The target was the DUF5082 domain-containing protein from Acinetobacter.

Target sequence: MSITKNQLHDRIKDLQVRAYNISEKLNNAGNKEYQSNLFIHSTGNDERMDYGVDSAWYAKLSNKNESVRDNLEVIYRTLIDNDYSDNELKILSDKLDHYTQELTAIEQEYHR

Starting nanobody, numbered sequentially: QVQLQESGGGLVQPGGSLRLSCAASGSIFGFRMMGWYRQAPGKQRELVAAILSSGSAEYADSVKGRFTISRDNAKNTVYLQMNSLKPEDTAVYYCTALTKLDFDLYWGQGTQVTVSS

Predicted structure:
Amino acid sequence: MSITKNQLHDRIKDLQVRAYNISEKLNNAGNKEYQSNLFIHSTGNDERMDYGVDSAWYAKLSNKNESVRDNLEVIYRTLIDNDYSDNELKILSDKLDHYTQELTAIEQEYHR
Amino acid sequence: QVQLQESGGGLVQPGGSLRLSCAASGSIFGFRMMGWYRQAPGKQRELVAAILSSGSAEYADSVKGRFTISRDNAKNTVYLQMNSLKPEDTAVYYCTALTKLDFDLYWGQGTQVTVSS
Repeated sequence: MSITKNQLHDRIKDLQVRAYNISEKLNNAGNKEYQSNLFIHSTGNDERMDYGVDSAWYAKLSNKNESVRDNLEVIYRTLIDNDYSDNELKILSDKLDHYTQELTAIEQEYHR
Repeated sequence: QVQLQESGGGLVQPGGSLRLSCAASGSIFGFRMMGWYRQAPGKQRELVAAILSSGSAEYADSVKGRFTISRDNAKNTVYLQMNSLKPEDTAVYYCTALTKLDFDLYWGQGTQVTVSS
């Protein structure tokens, strides 16, 4: 089974979309926690508890996700180069497997 | 192990020029790609310019005609000539390099460029 450049191109694009969606979810979760705190203060309703996640935890997940996004962008631009051996495509596929695992771990931490 | 050392950042007035350099050490097999990315506070890191082993250069639309990337293969060094600088060019500029054999990716520590009167 040979790995093709087109298959890797499609994988990178899919991972980029996935990383973008993770960014949106992490931003929404952090903003929801902030808006919950503002709501409690503005209404004076002390009964509403803030069950949001620690902001440092969101920042850690966001930094991991941004690192994956940055690396995928560099690899994508490199892939448009037309000179790849089957061995090089296999090595790149293994790198994309690693990024896939990283994004999956972030998603599991976020629970959505 | 590859190390990237950026230099050339600083404070400059609008319309001014800076030249960034990034020297790579520790690699004996060369790089498939070297380039520059930048990040302003609260924003995503974005491409500025990249140069491939083929000699092809790419630029972000926002810098075309003002910035020029070049490469000295003998020194494993990439340069970014930045002319007609604008306040929106203010960012930390990161050098990046992708190794030819293993697709290992390296980033520099960043150099601050500030365009302000």

All structures and binding outcomes here came from computer prediction, not from measurement.

## Variant 1: S54H

The binder's S54, in CDR2, had no steady contact with the target. In the S54H variant, the predicted interaction was preserved, and the baseline stayed as it was. Histidine only grazed target N82, probably too little to matter.

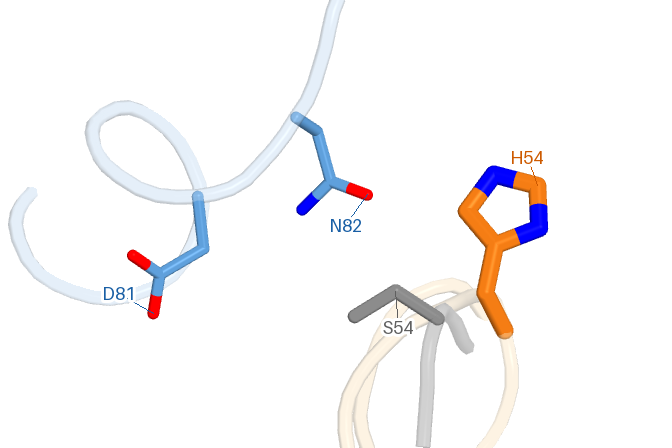
S54H near target D81 and N82, with the old side chain in gray, the new one in orange and target residues in blue. The close-ups each come from a single predicted structure, whose polar contacts are dashed; the discussion ignores those that don't recur across predictions.

## Variant 2: L101G

L101, in CDR3, brushed target I91. Given L101G, the binder was expected to bind better, and this became the baseline. Glycine kept the same faint touch, so contacts did not explain the gain; a more flexible loop was one possibility.

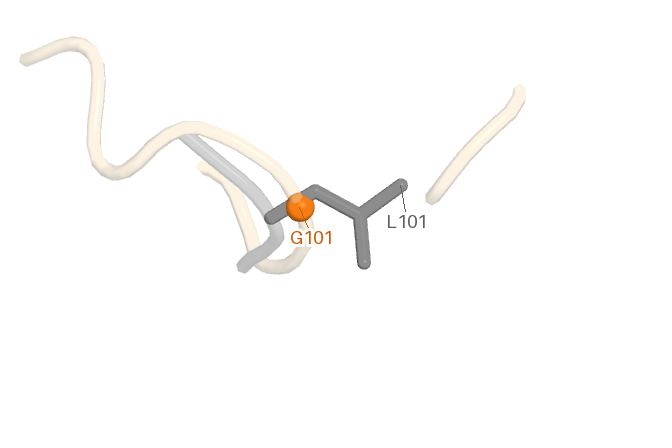
L101G, with no target residue close enough to be drawn.

## Variant 3: G101E + F103S + L105V

In CDR3, G101 grazed target I91, F103 lay against target Y84, E88, I91, L92 and K95, and L105 met target N71 and V74. Relative to the baseline, predicted binding was about unchanged, and the mutations were not kept.

E101 remained peripheral, and S103 made only light contacts. V105 added target I75, while binder R32 traded target T78 for N82 and a hydrogen bond to the D83 backbone. These gains may have offset the missing ring.

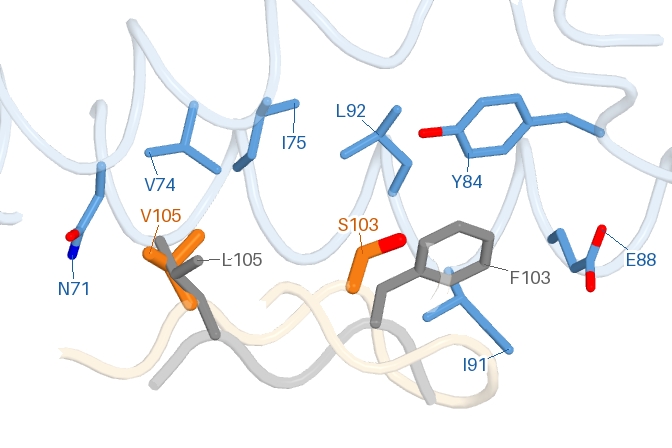
F103S and L105V with target N71, V74, I75, Y84, E88, I91 and L92.

## Variant 4: R32H

R32, in CDR1, rested against target T78 and Y84 and formed a salt bridge with E88. With R32H, the modelled interaction was weakened, so the baseline stood. Histidine retained only Y84, and binder Q44 and F103 lost contacts too. Shorter and mostly uncharged, histidine probably suited this acidic neighborhood less well.

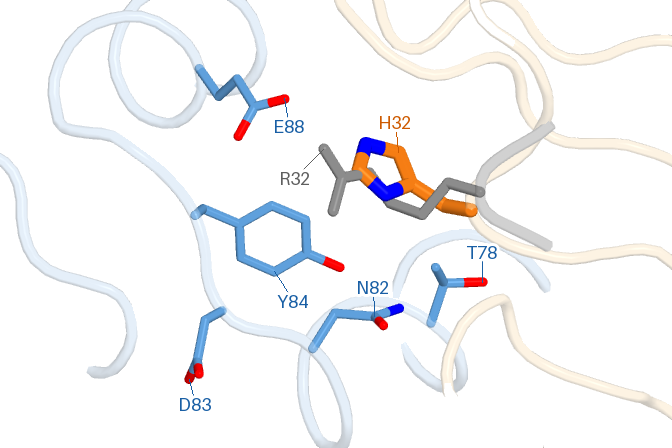
R32H with target T78, N82, D83, Y84 and E88.

## Variant 5: F31L + A57I + E58Y

Neither F31 in CDR1 nor A57 in CDR2 touched the target steadily. E58, also in CDR2, formed a salt bridge with target R77 but sat near the like-charged D81. With these mutations, the nanobody was predicted to bind better, and all three entered the baseline.

L31 and I57 still made no steady contact. Y58 lay against target R77, and the binder's framework Y37 gained a hydrogen bond to the target D70 backbone. Tyrosine plausibly relieved the repulsion while still engaging the arginine, although no variant isolated its effect.

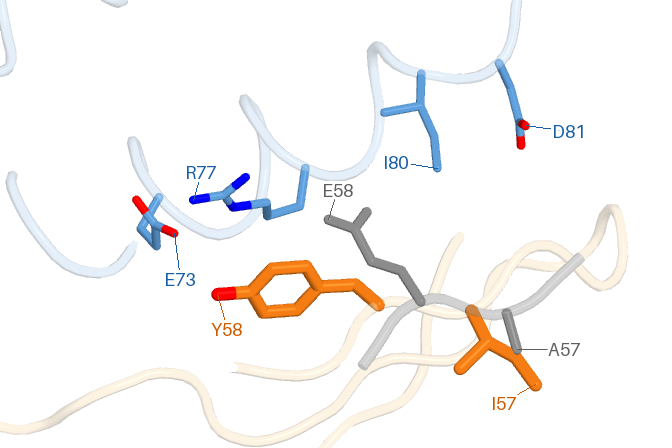
E58Y and A57I with target E73, R77, I80 and D81.

## Variant 6: R32K

R32 still contacted target T78, Y84 and E88. After R32K, computed binding remained about level, leaving the baseline in place.

Lysine formed salt bridges with target D83 and E88, hydrogen-bonded to N82 and D83, and kept Y84. Meanwhile, the binder's CDR2 exchanged hydrogen bonds to target D81 for contacts with N82. Either long, positive side chain seemed acceptable here.

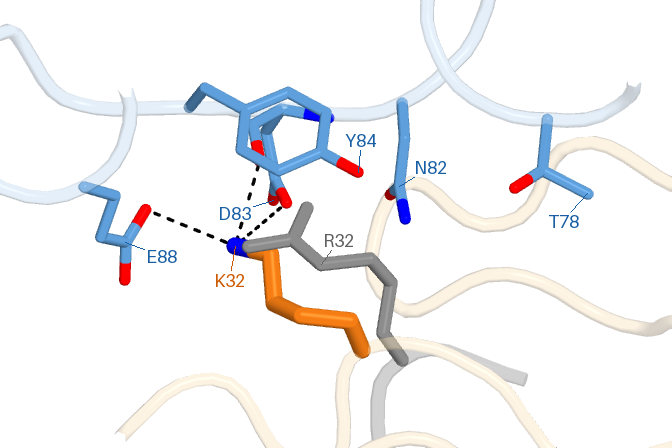
R32K with target T78, N82, D83, Y84 and E88.

## Variant 7: M33F

M33, in CDR1, leaned on target V74 and T78. The M33F variant had a weaker predicted interaction and was set aside. Phenylalanine touched the same residues, while binder L98 gained target T78 and binder L47 lost target E73. These small shifts offered no clear explanation.

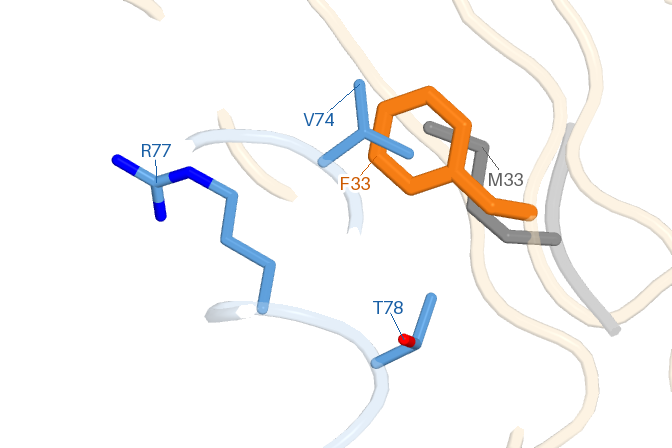
M33F with target V74, R77 and T78.

## Variant 8: L52D + Y58D + G101E

In CDR2, L52 contacted target T78 and D81, and Y58 contacted R77; G101 skimmed target I91. So mutated, the binder was expected to bind worse, and the baseline was retained.

D52 only grazed target N82, E101 stayed marginal, and binder Y37 lost its hold on target D70. D58 formed a salt bridge with target R77, but adding negative charges near target D81 may have cost more than that pairing returned.

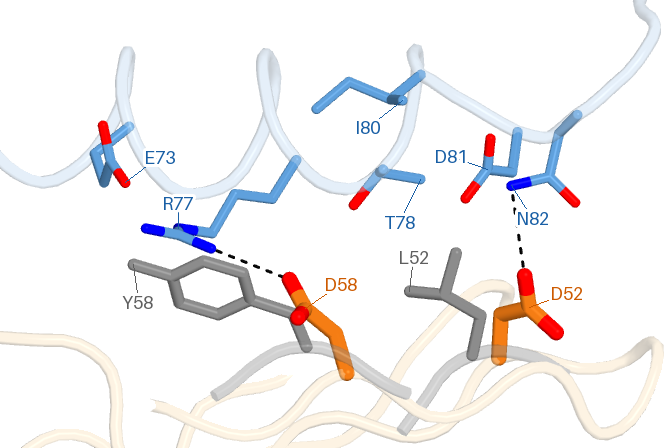
L52D and Y58D with target E73, R77, T78, I80, D81 and N82.

## Variant 9: L52V + L98I + D104Y + L105K

L52 met target T78 and D81. In CDR3, L98 touched target V74 and I75, D104 paired with target K95, and L105 covered target D70, N71 and V74. Predicted binding deteriorated sharply, and nothing was carried forward.

The complex could not be modelled with confidence, so new contacts were unknown. Removing the salt bridge and putting a charge against nonpolar target V74 were both plausible causes.

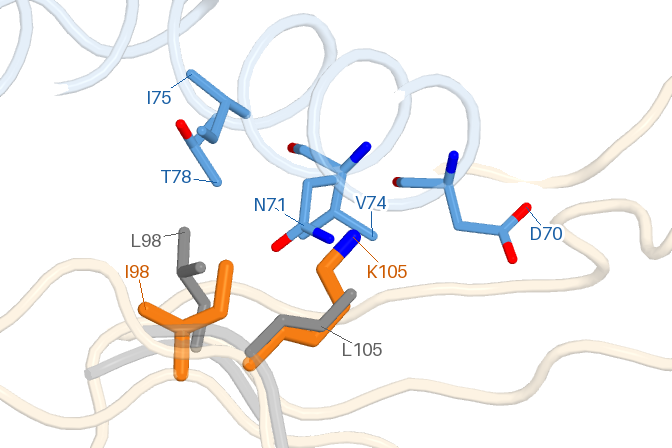
L105K and L98I, laid onto the baseline's pose, with target D70, N71, V74, I75 and T78.

## Variant 10: R32F + L52D + D104E

R32 engaged target T78, Y84 and E88, L52 touched target T78 and D81, and D104 paired with target K95. In this variant, the computed interaction was weakened, and the baseline remained.

E104 preserved its salt bridge, but F32 and D52 both turned to target N82, and binder S54 and S56 lost their hydrogen bonds to target D81. Removing a positive charge and adding a negative one probably suited the target's acidic loop poorly.

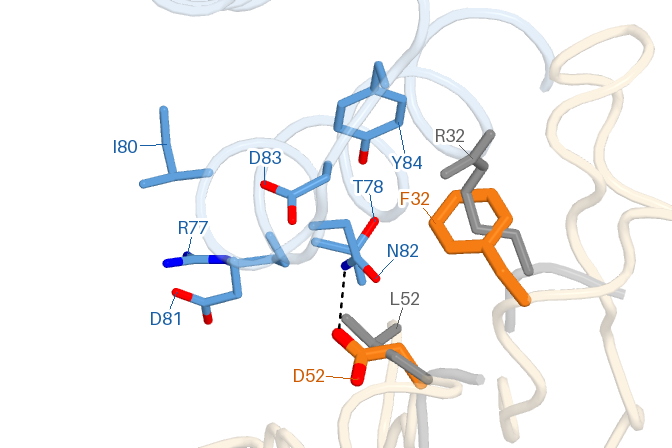
R32F and L52D with target R77, T78, I80, D81, N82, D83 and Y84.

## Variant 11: R32K + M33F + L52A + K100T

On the target, R32 contacted T78, Y84 and E88, M33 met V74 and T78, L52 met T78 and D81, and CDR3's K100 grazed E88. Given all four mutations, the binder was predicted to bind better, making this the baseline.

K32 hydrogen-bonded to the target D83 backbone and kept Y84. F33 lay against target T78 and N82, while A52 only brushed N82. T100 nestled against target Y84 and E88, hydrogen-bonding to the latter.

Alone, R32K had been neutral and M33F unfavorable in the predictions. Perhaps the smaller A52 made room for the ring, or T100 supplied the gain; their contributions were not separated.

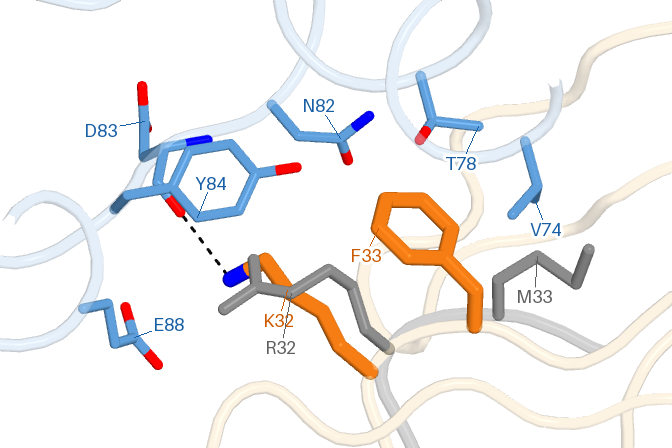
R32K and M33F with target V74, T78, N82, D83, Y84 and E88.

## Variant 12: S56G + Y58L + D102F + D104K

In CDR2, S56 grazed target D81 and N82, and Y58 rested on R77. In CDR3, D102 brushed target I91 and K95, and D104 paired with K95. Against the baseline, predicted binding fell steeply, and the variant was dropped.

No reliable binding arrangement emerged. Reversing the charge at binder position 104 could have repelled target K95, though the other mutations may have shared the blame.

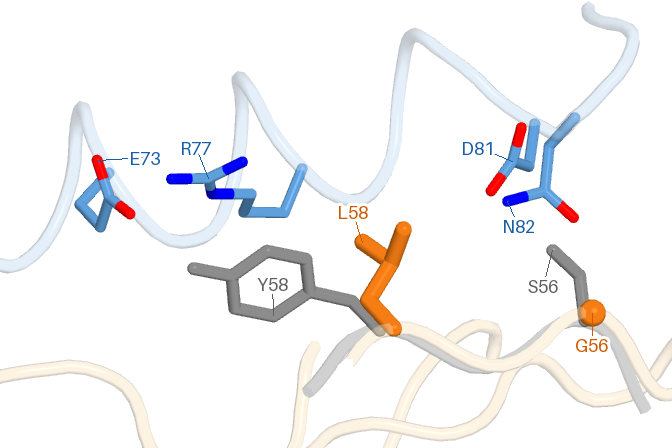
Y58L and S56G with target E73, R77, D81 and N82.

## Variant 13: A50L + S56L + G101W

All three original residues made only slight contacts: CDR2's A50 with target V74 and T78, S56 with target D81 and N82, and G101 with target I91. The modelled interaction was weakened in this variant, so it was not adopted.

L50 reached target V74 and L56 reached D81, while W101 remained peripheral. Binder L47 lost target V74 and R77, suggesting that the added bulk displaced existing contacts.

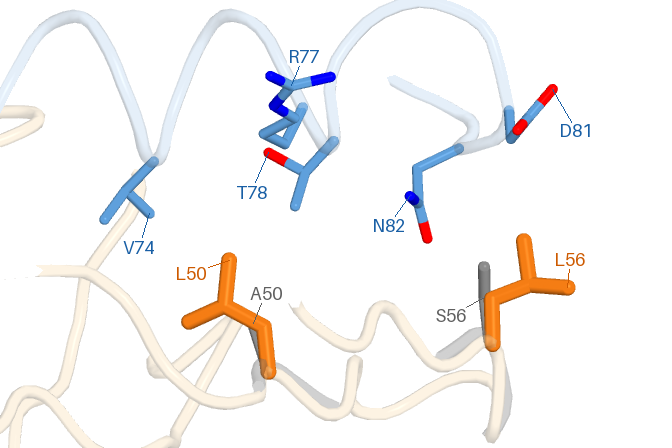
A50L and S56L with target V74, R77, T78, D81 and N82.

## Variant 14: K32G + A50V + S56R + L98W

K32 held the target's D83 backbone and Y84. A50 lightly touched target V74 and T78, S56 target D81 and N82, and L98 target I75. With these mutations, the nanobody was expected to bind far worse, and the baseline stood.

The binder shifted on the target. G32 had no steady contact, V50 met target T78, R56 met N82, and W98 reached L92 and K95. Losing the lysine while enlarging other side chains probably disturbed the fit.

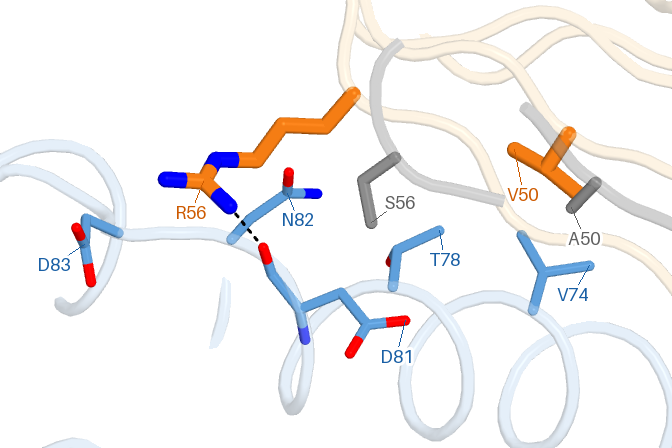
S56R and A50V with target V74, T78, D81, N82 and D83.

## Variant 15: F33Y

F33 lay against target T78 and N82. With F33Y, computed binding deteriorated, and phenylalanine stayed. Tyrosine hydrogen-bonded to target T78 and Y84 but lost N82. Burying a hydroxyl means stripping away its water, a cost the new bonds may not have repaid.

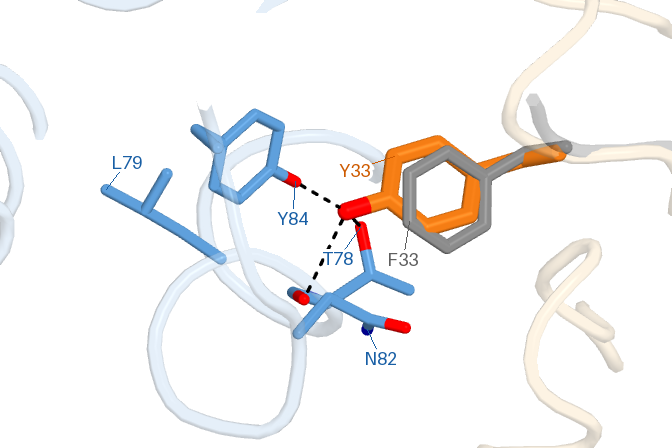
F33Y with target T78, L79, N82 and Y84.

## Variant 16: F33L + A52L + Y58E + G101E

F33 contacted target T78 and N82, A52 grazed N82, Y58 met R77, and G101 skimmed I91. In this variant, the predicted interaction was greatly weakened, and the mutations were discarded.

L33 met target V74 and T78, L52 returned to T78 and D81, E58 regained the R77 salt bridge, and E101 stayed marginal. Binder K32 and Y37 lost their hydrogen bonds to the target backbone. Undoing parts of several earlier gains, including restoring an acid near target D81, likely contributed.

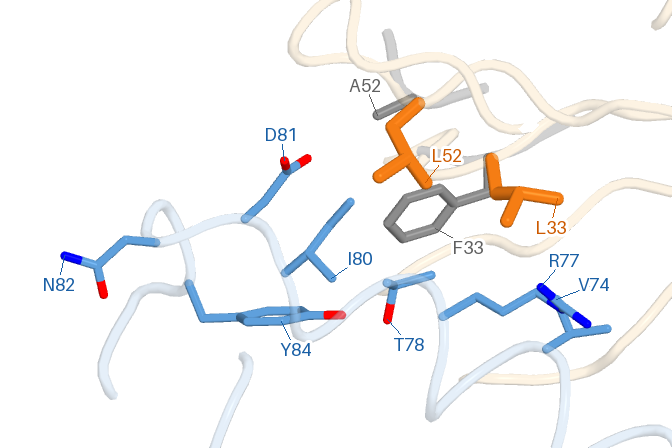
F33L and A52L with target V74, R77, T78, I80, D81, N82 and Y84.

## What the target wanted from a binder

The best design was variant 11, carrying F31L + R32K + M33F + L52A + A57I + E58Y + K100T + L101G. It had a confidently modelled interface and was predicted to bind far better than the start.

Final sequence: QVQLQESGGGLVQPGGSLRLSCAASGSIFGLKFMGWYRQAPGKQRELVAAIASSGSIYYADSVKGRFTISRDNAKNTVYLQMNSLKPEDTAVYYCTALTTGDFDLYWGQGTQVTVSS

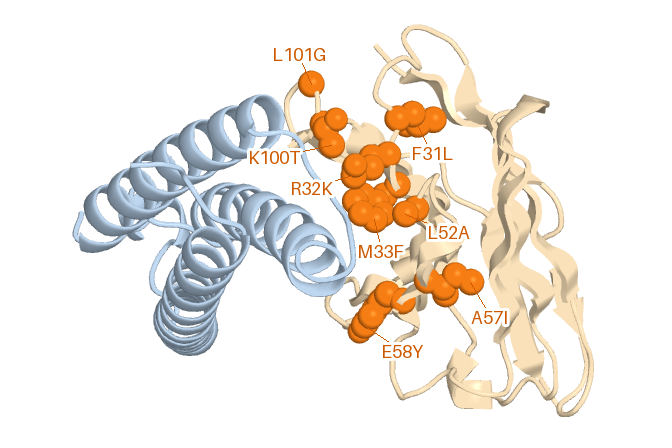
The final complex, with the target in pale blue, the binder in pale orange and side chains differing from the start as orange spheres.

Along the target helix spanning R69 to T78, the predictions favored a largely nonpolar binder surface with polar support. Framework Y37, L47 and W107 joined CDR3's L105 there, while binder Q44 hydrogen-bonded to target R69 and binder R45 paired with target D70. These framework residues were never mutated. Against target R77, designs with tyrosine at binder position 58 fared better than those with an acid.

Near the target's D81–Y84 loop, the predictions favored lysine or arginine at binder position 32, and phenylalanine at 33 only in the combination that included alanine at 52 and threonine at 100. Toward the next helix, they favored glycine at 101 and an acid at 104 facing target K95. Binder F103 covered target I75, Y84, I91 and L92, although serine was tolerated there alongside other mutations.

The predictions argued against acids near target D81, extra bulk at binder positions 50 and 56, a hydroxyl on the ring at 33, and loss of the charge at 32 or 104. Most of these warnings came from combined mutations, so they remained inferences about any single position.